The target was a DUF2007 domain-containing protein from Maribacter. The site in question lay along its C-terminal helix, taking in the tail beyond it and a neighboring strand.

The target's sequence was: MDSTYKKVFGGNSIVARRIELLLKDNSIEPILKDESESARLAGFGTPLPDLIQIFVHKDEEIKALALINQLHKK

The starting binder, a nanobody of 123 residues, was: QVQLQESGGGLVQAGGSLRLSCTTSGLTSSIITLSWFRQAPGEEREFVGAILASSGRTDYADSVKGRFTISRDNAKNTFYLQMNSLKTEDTAVYYCAALGSSYSSRDGKDFYWGQGTQVTVSS

In silico complex, binder last:
Amino acid sequence: MDSTYKKVFGGNSIVARRIELLLKDNSIEPILKDESESARLAGFGTPLPDLIQIFVHKDEEIKALALINQLHKK
Amino acid sequence: QVQLQESGGGLVQAGGSLRLSCTTSGLTSSIITLSWFRQAPGEEREFVGAILASSGRTDYADSVKGRFTISRDNAKNTFYLQMNSLKTEDTAVYYCAALGSSYSSRDGKDFYWGQGTQVTVSS
């Protein structure tokens, strides 16, 4: 990913989905990279934990990081 | 042993100003962002604004842009929320928050929250 986009999260797909929805609700369009796509086994519904990375434009990095902070309140 | 403590909340009339402080202590890891959130009774906690520790760049929620300003005093380990042109809709408990680096987390991040300070804006 070039310097225009910044990684704000890496982790399991369940948490990544929550972050994606939160960012979109705040008018931030993230880019999700599924690092396990090439290794996925056919015919199984196994979750892909720890393999989703989320990137945002550098101008949205600050708000995105703060929103992720909000999901981990308390 | 990271601790965040808000102060400066209180009662103020609409159109007035307040400055909130958040003092940080026990920081043993690198801080990525310092943020303000607020929560009105019966509502979800919402983003107000944040500052990126590496560059000092700030960002704000649309509802407060032009009225609220975040600044930092590194010598005092304190960051601030200057609130001008206050409205009754700004009434809430305000929380400071920090996002830090952590080797013990898979994502490498730690999350810290203060206890909150009440801001009440009367008309």
């Amino acid at each position: 990913m070039d310097s225009t986009y910044k990684k704000v999260f890496g982790g399991n797909s369940i948490v990544a989905r929550r972050i994606e929805l939160l960012l979109k609700d705040n008018s931030i369009e993230p880019i999700l990279k599924d690092e396990s796509e090439s290794a996925r086994l056919a015919g199984f519904g196994t979750p892909l934990p720890d393999l989703i990375q989320i990137f945002v434009h550098k101008d949205e990095e600050i708000k995105a990081l703060a929103l992720i902070n909000q999901l981990h309140k308390k | 042993q990271v601790q965040l403590q808000e102060s400066g909340g209180g009662l103020v009339q609409a159109g007035g100003s307040l400055r909130l402080s958040c003092t940080t202590s026990g920081l043993t890891s690198s801080i990525i962002t310092l943020s303000w959130f607020r929560q009105a009774p019966g509502e979800e906690r919402e983003f107000v604004g944040a500052i990126l520790a590496s560059s000092g760049r700030t960002d704000y929620a649309d509802s407060v842009k032009g009225r609220f300003t975040i600044s930092r005093d590194n010598a005092k380990n304190t960051f601030y929320l200057q609130m001008n042109s206050l409205k009754t809709e700004d009434t809430a408990v305000y929380y400071c928050a920090a996002l830090g680096s952590s080797y013990s987390s898979r994502d490498g991040k730690d999350f810290y929250w203060g206890q909150g300070t009440q801001v009440t804006v009367s008309s």

Every structure and outcome here came from computation, so stronger and weaker refer to predictions rather than measured affinities. Residues were numbered sequentially along each chain, without an antibody numbering scheme. Each mutant was made from, and compared with, the best design up to that point, the working design.

The first mutant carried R106N in the binder's CDR3, where Arg106 had no steady contact with the target. The modelled interaction was essentially unchanged. Asn106 found no partner either, although the binder's Arg57 gained a hydrogen bond to the backbone of target Lys58. Position 106 seemed to contribute little, and the starting design stayed.

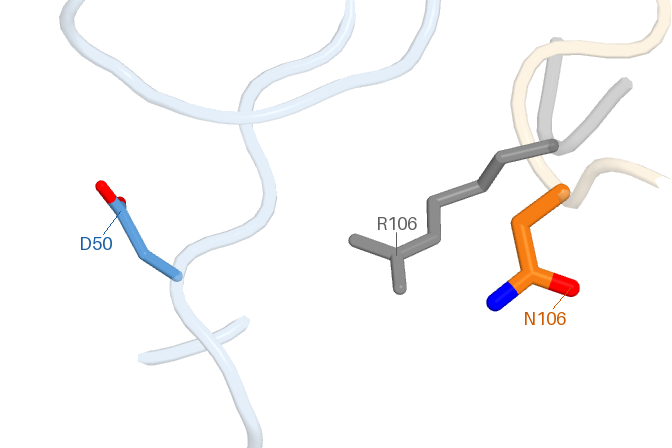
R106N is shown with target Asp50, with the old side chain in gray, the new one in orange and the target in blue. Here and below, any dashes link polar atoms that lie close in one sampled model; the text counts only contacts that most of the models share.

A98N, also in CDR3, replaced an alanine that only grazed target Asn69. It was predicted to be very harmful. The mutant could not be placed on the target with confidence, perhaps because there was little room for a larger side chain.

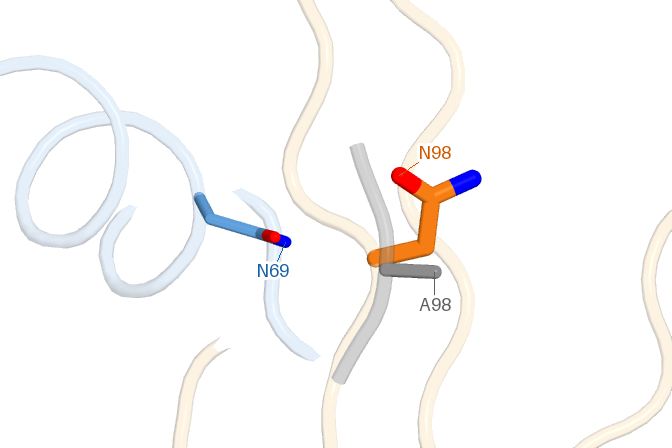
A98N is laid onto the earlier design's pose, beside target Asn69.

The binder's Asp107 rested against Phe9 on the target's strand, and D107W put a large aromatic there. The modelled interaction got weaker, and no reliable pose emerged. Tryptophan can pair well with phenylalanine, but here its bulk, or the loss of the charge, may have unsettled the loop.

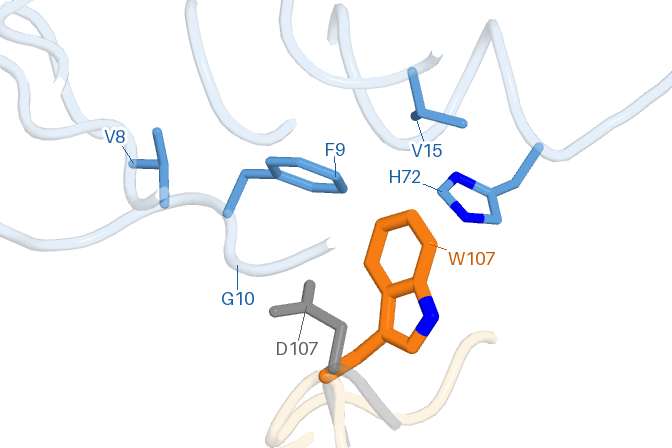
D107W is shown with target Val8, Phe9, Gly10, Val15 and His72.

In CDR2, L52F changed a leucine that packed against Ile62 of the target's helix. This substitution weakened the modelled interaction greatly and left the binder's placement uncertain. Both residues are hydrophobic, so the broad, rigid shape of the ring was the likelier problem.

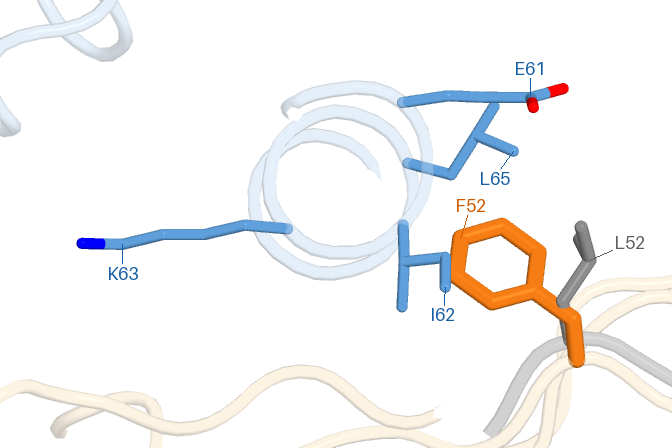
L52F is laid onto the earlier design's pose, near target Glu61, Ile62, Lys63 and Leu65.

L99V shortened the CDR3 leucine that lay against target Leu65. The prediction was a much weaker interaction, with no dependable pose. Valine branches right beside the backbone, and it may have failed to reach the helix or strained the loop.

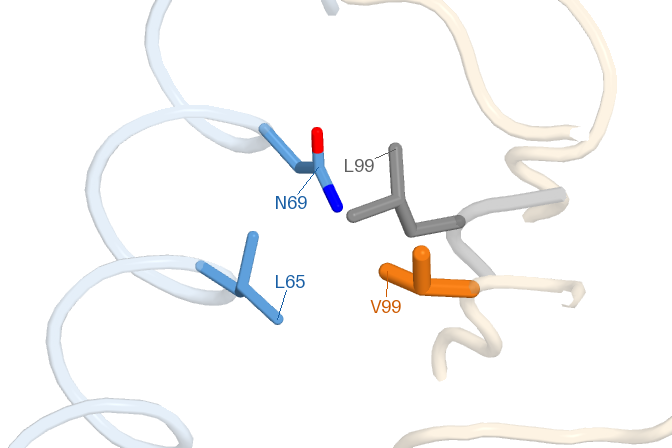
L99V is shown with target Leu65 and Asn69.

Next, R57A trimmed a CDR2 arginine that packed on target Ile62. It too was predicted to be very harmful, and no convincing complex formed. One reading was that a lone methyl group left Ile62 poorly covered in this design.

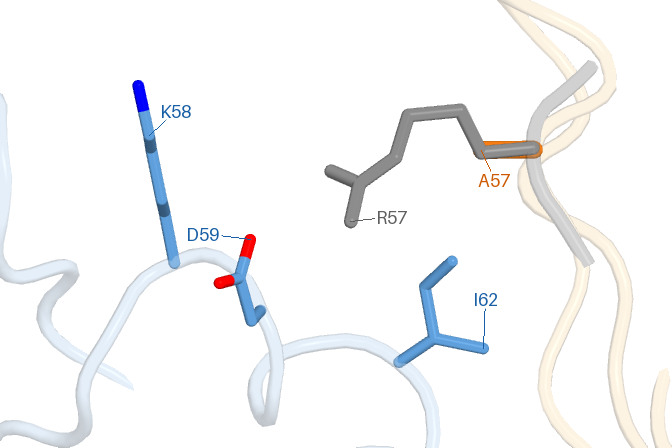
R57A is laid onto the earlier design's pose, near target Lys58, Asp59 and Ile62.

In CDR1, Thr33 touched target Leu65, and T33V exchanged its hydroxyl for a methyl. The modelled interaction got stronger. Val33 kept Leu65 and also packed on target Ala66, which suggested that this nonpolar patch preferred a nonpolar partner of the same size. This mutant became the working design.

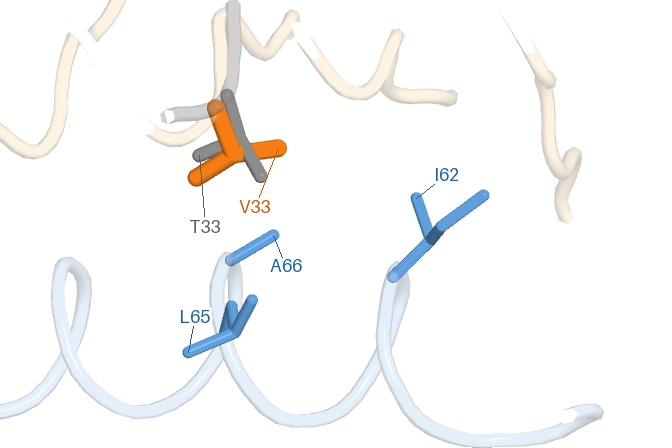
T33V is shown with target Ile62, Leu65 and Ala66.

Two substitutions then came together, T58L and A97T. The binder's Thr58 had only brushed target Ile62, and its Ala97 had only brushed target Asn69. The modelled interaction became much weaker. Leu58 remained peripheral, while Thr97 made a hydrogen bond to Asn69. Meanwhile, the binder's Trp113 lost its packing on Asn69, and its Arg45 lost a backbone hydrogen bond to target Gln70. The new bond may have come at its neighbors' expense, though neither substitution could be blamed alone.

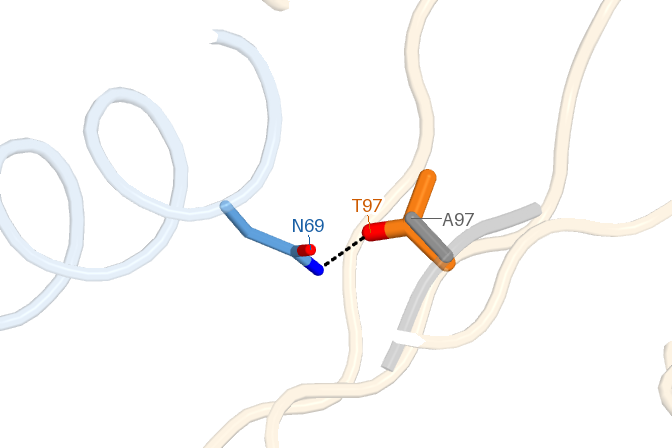
A97T is shown with target Asn69.

L99V was tried again, now alongside Val33. Here Leu99 both packed on target Leu65 and made a backbone hydrogen bond to target Asn69. Once more the substitution was predicted to be very harmful, with no trustworthy pose. Val33 evidently could not make up for the leucine, although it touched Leu65 as well.

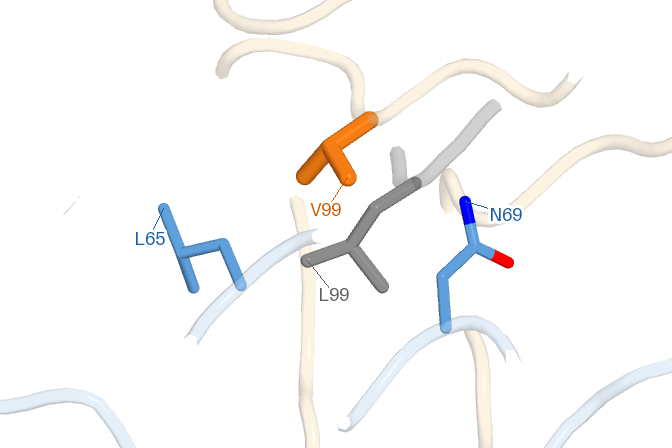
L99V is shown with target Leu65 and Asn69.

In the working design, the binder's Arg57 now formed a salt bridge with target Glu61 besides packing on Ile62. R57Y put a tyrosine in its place. The modelled interaction weakened sharply, and the pose became uncertain. Tyrosine has no positive charge to offer Glu61, which may have mattered in this design.

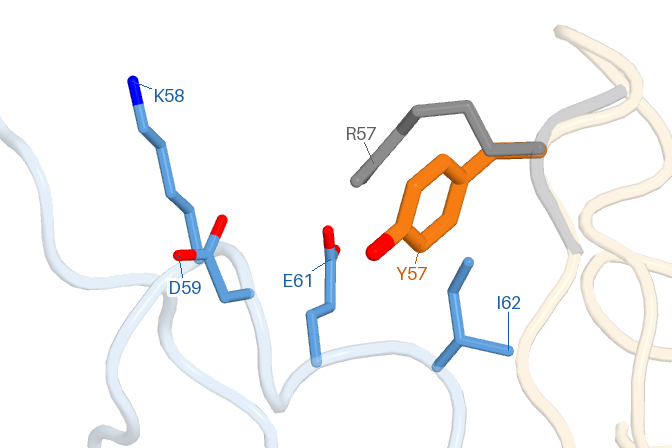
R57Y is laid onto the earlier design's pose, near target Lys58, Asp59, Glu61 and Ile62.

R57H changed that same arginine, together with Y112F at a CDR3 tyrosine that just touched target Asn69. The pair was predicted to be very harmful and gave no reliable pose. Histidine is shorter and mostly neutral, so a lost salt bridge was plausible again, but this mutant could not separate the two substitutions.

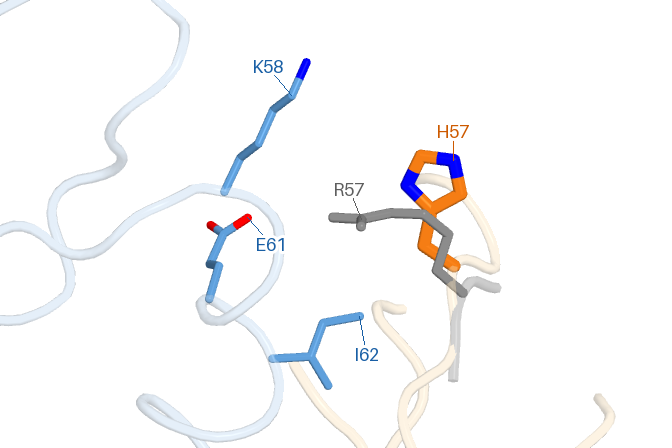
R57H is shown with target Lys58, Glu61 and Ile62.

Another mutant combined L52K, at the leucine packed on target Ile62, with K109Y, at a CDR3 lysine that had no lasting contact. Together they were predicted to be helpful. Lys52 kept the packing on Ile62, and added both packing and a salt bridge with target Glu61, as suits a long carbon chain with a charged tip. Tyr109 packed on target Ile68 and hydrogen-bonded to the backbone of target Val8, linking helix and strand. The binder's Ala97 and Leu99 also settled against target Asn69, while its Arg45 lost the backbone bond to Gln70. Either substitution could have driven the gain, and both joined Val33 in the working design.

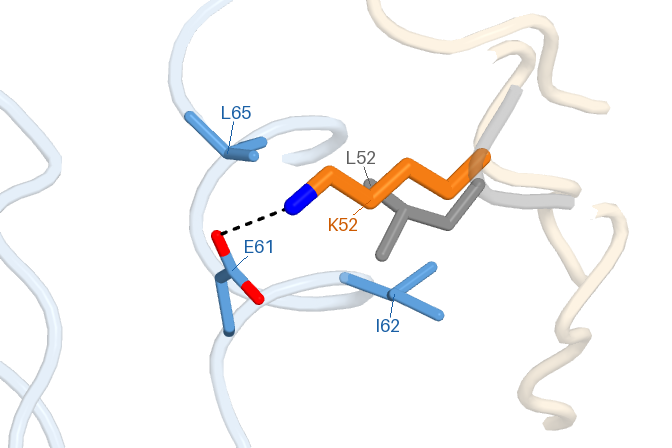
L52K is shown with target Glu61, Ile62 and Leu65.

D59L changed the binder's Asp59, which packed on target Ile62, and R106K changed the arginine that still had no steady partner. The modelled interaction got much weaker. Leu59 touched target Ile62 and Lys63, Lys106 made no stable contact, and the binder's Phe37 lost target Leu67. Since position 106 had tolerated asparagine, suspicion fell on Leu59, which removed a negative charge near Lys63, but that was only an inference.

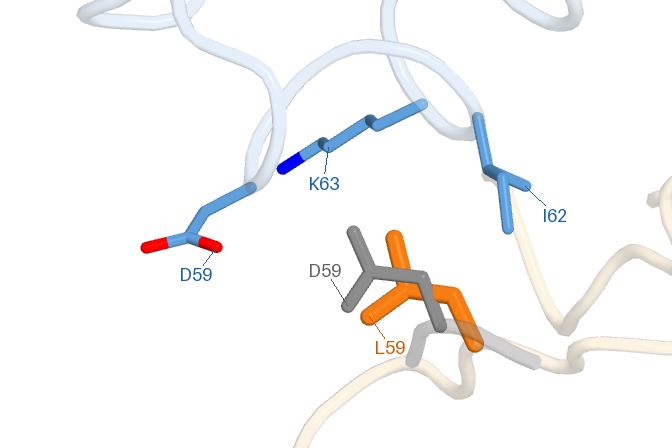
The binder's D59L is shown with the target's own Asp59, Ile62 and Lys63.

I32L came paired with F111N. In CDR1, Ile32 had only skimmed target Leu65, whereas Phe111 in CDR3 had packed on target Ile68, Asn69 and His72. The combination was predicted to be harmful. Leu32 had no steady contact, and Asn111 retained only His72. The binder's Phe37 again lost target Leu67, though its Arg45 regained the bond to Gln70. The likelier cause was that a small polar side chain could not cover the surface the ring had.

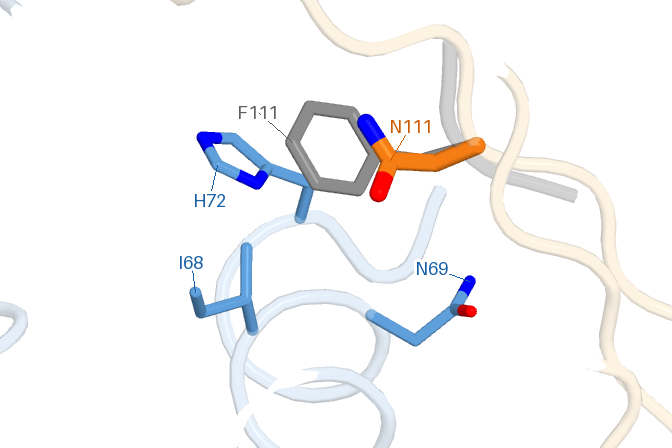
F111N is shown with target Ile68, Asn69 and His72.

Y112F was then tested alone, removing the hydroxyl from the tyrosine at the fringe of target Asn69. The modelled interaction held steady. Phe112 made a backbone hydrogen bond to Asn69, which needs no particular side chain. The hydroxyl appeared dispensable, pointing to histidine as the likelier trouble in the earlier pair. The working design kept its tyrosine.

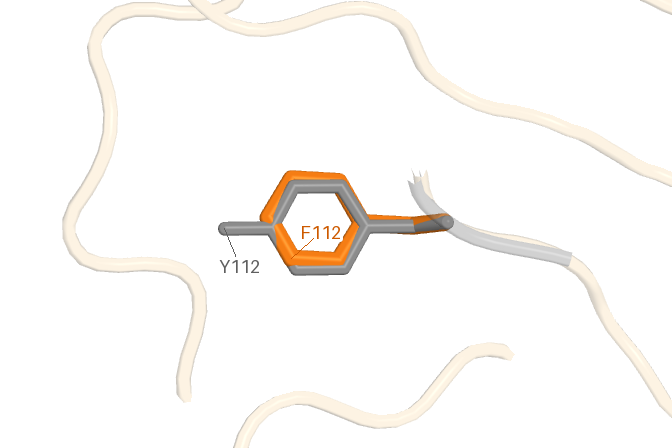
Y112F is shown with no target residue close enough to be drawn.

By this stage the binder's Arg57 had only a glancing contact with target Ile62, and R57P replaced it with proline. This was predicted to be harmless, but no improvement, and it was not carried forward. Pro57 packed on Ile62. With Lys52 now pairing with target Glu61, the arginine may have become expendable, although proline's compact ring could also simply have fitted better than the earlier replacements.

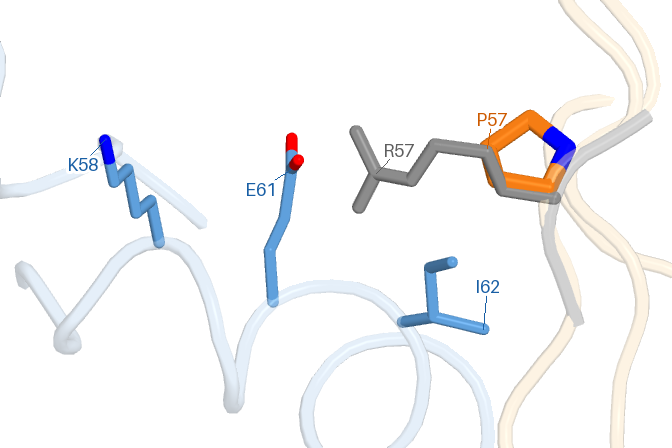
R57P is shown with target Lys58, Glu61 and Ile62.

I32Y and D59N changed, respectively, the binder's isoleucine at the edge of target Leu65 and its aspartate on target Ile62. The modelled interaction weakened. Tyr32 made no steady contact, Asn59 still packed on Ile62, and the binder's Asp107 gained a hydrogen bond to target His72. These contacts did not explain the decline, though this mutant, like the one with Leu59, lacked the negative charge at position 59.

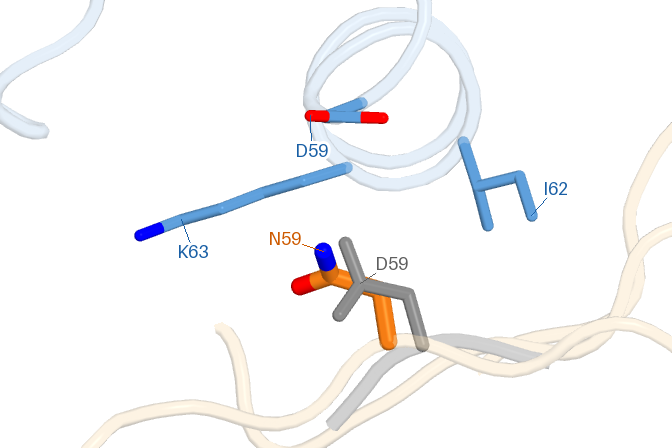
The binder's D59N is shown with the target's own Asp59, Ile62 and Lys63.

K52Y replaced the lysine that packed on target Glu61 and Ile62 and paired with Glu61's charge. With it came A98V, at an alanine whose backbone hydrogen-bonded to target Asn69. The predicted interaction was far weaker, and the binder could not be confidently placed. Either substitution might have been responsible, since a ring at 52 and a larger residue at 98 had each fared badly before.

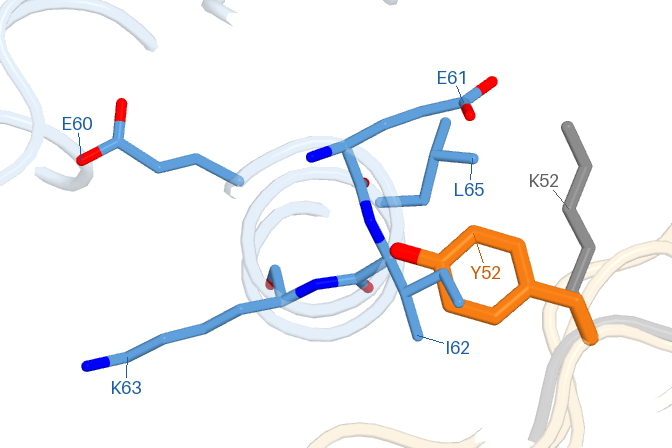
K52Y is laid onto the earlier design's pose, near target Glu60, Glu61, Ile62, Lys63 and Leu65.

The best design overall therefore carried T33V, L52K and K109Y. Its modelled interaction was much stronger than the starting design's, and its interface was predicted with confidence.

Its sequence was: QVQLQESGGGLVQAGGSLRLSCTTSGLTSSIIVLSWFRQAPGEEREFVGAIKASSGRTDYADSVKGRFTISRDNAKNTFYLQMNSLKTEDTAVYYCAALGSSYSSRDGYDFYWGQGTQVTVSS

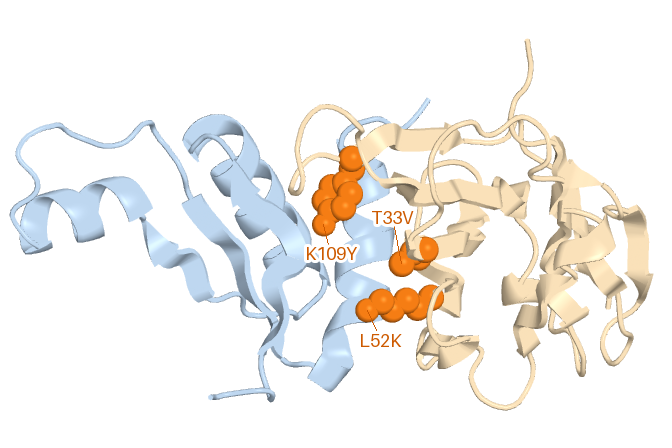
The whole final complex is shown with the target in pale blue, the binder in pale orange and the side chains that differ from the start as orange spheres.

Taken together, the predictions favored a binder that covered the target's helix with closely fitted side chains. Target Leu65 and Ala66 suited a small nonpolar valine at binder position 33, with a full-length leucine at 99 against Leu65 and Asn69. Target Glu61 and Ile62 suited a long, positive lysine at 52, in combination with a tyrosine at 109 that reached Ile68 and the backbone of Val8. Further along, the aromatic Phe111 covered target Ile68, Asn69 and His72. The framework's Phe37, Phe47 and Trp113 also carried the interface, although they were never varied.

The predictions also favored keeping the binder's aspartate at 107 and its small alanine at 98 and, on the less certain evidence of paired substitutions, its Ala97 and Asp59. They argued against aromatic rings at 52, tryptophan at 107, valine at 99, and removing Arg57 while nothing else paired with target Glu61. Positions 106 and 112 tolerated a change, with no predicted gain.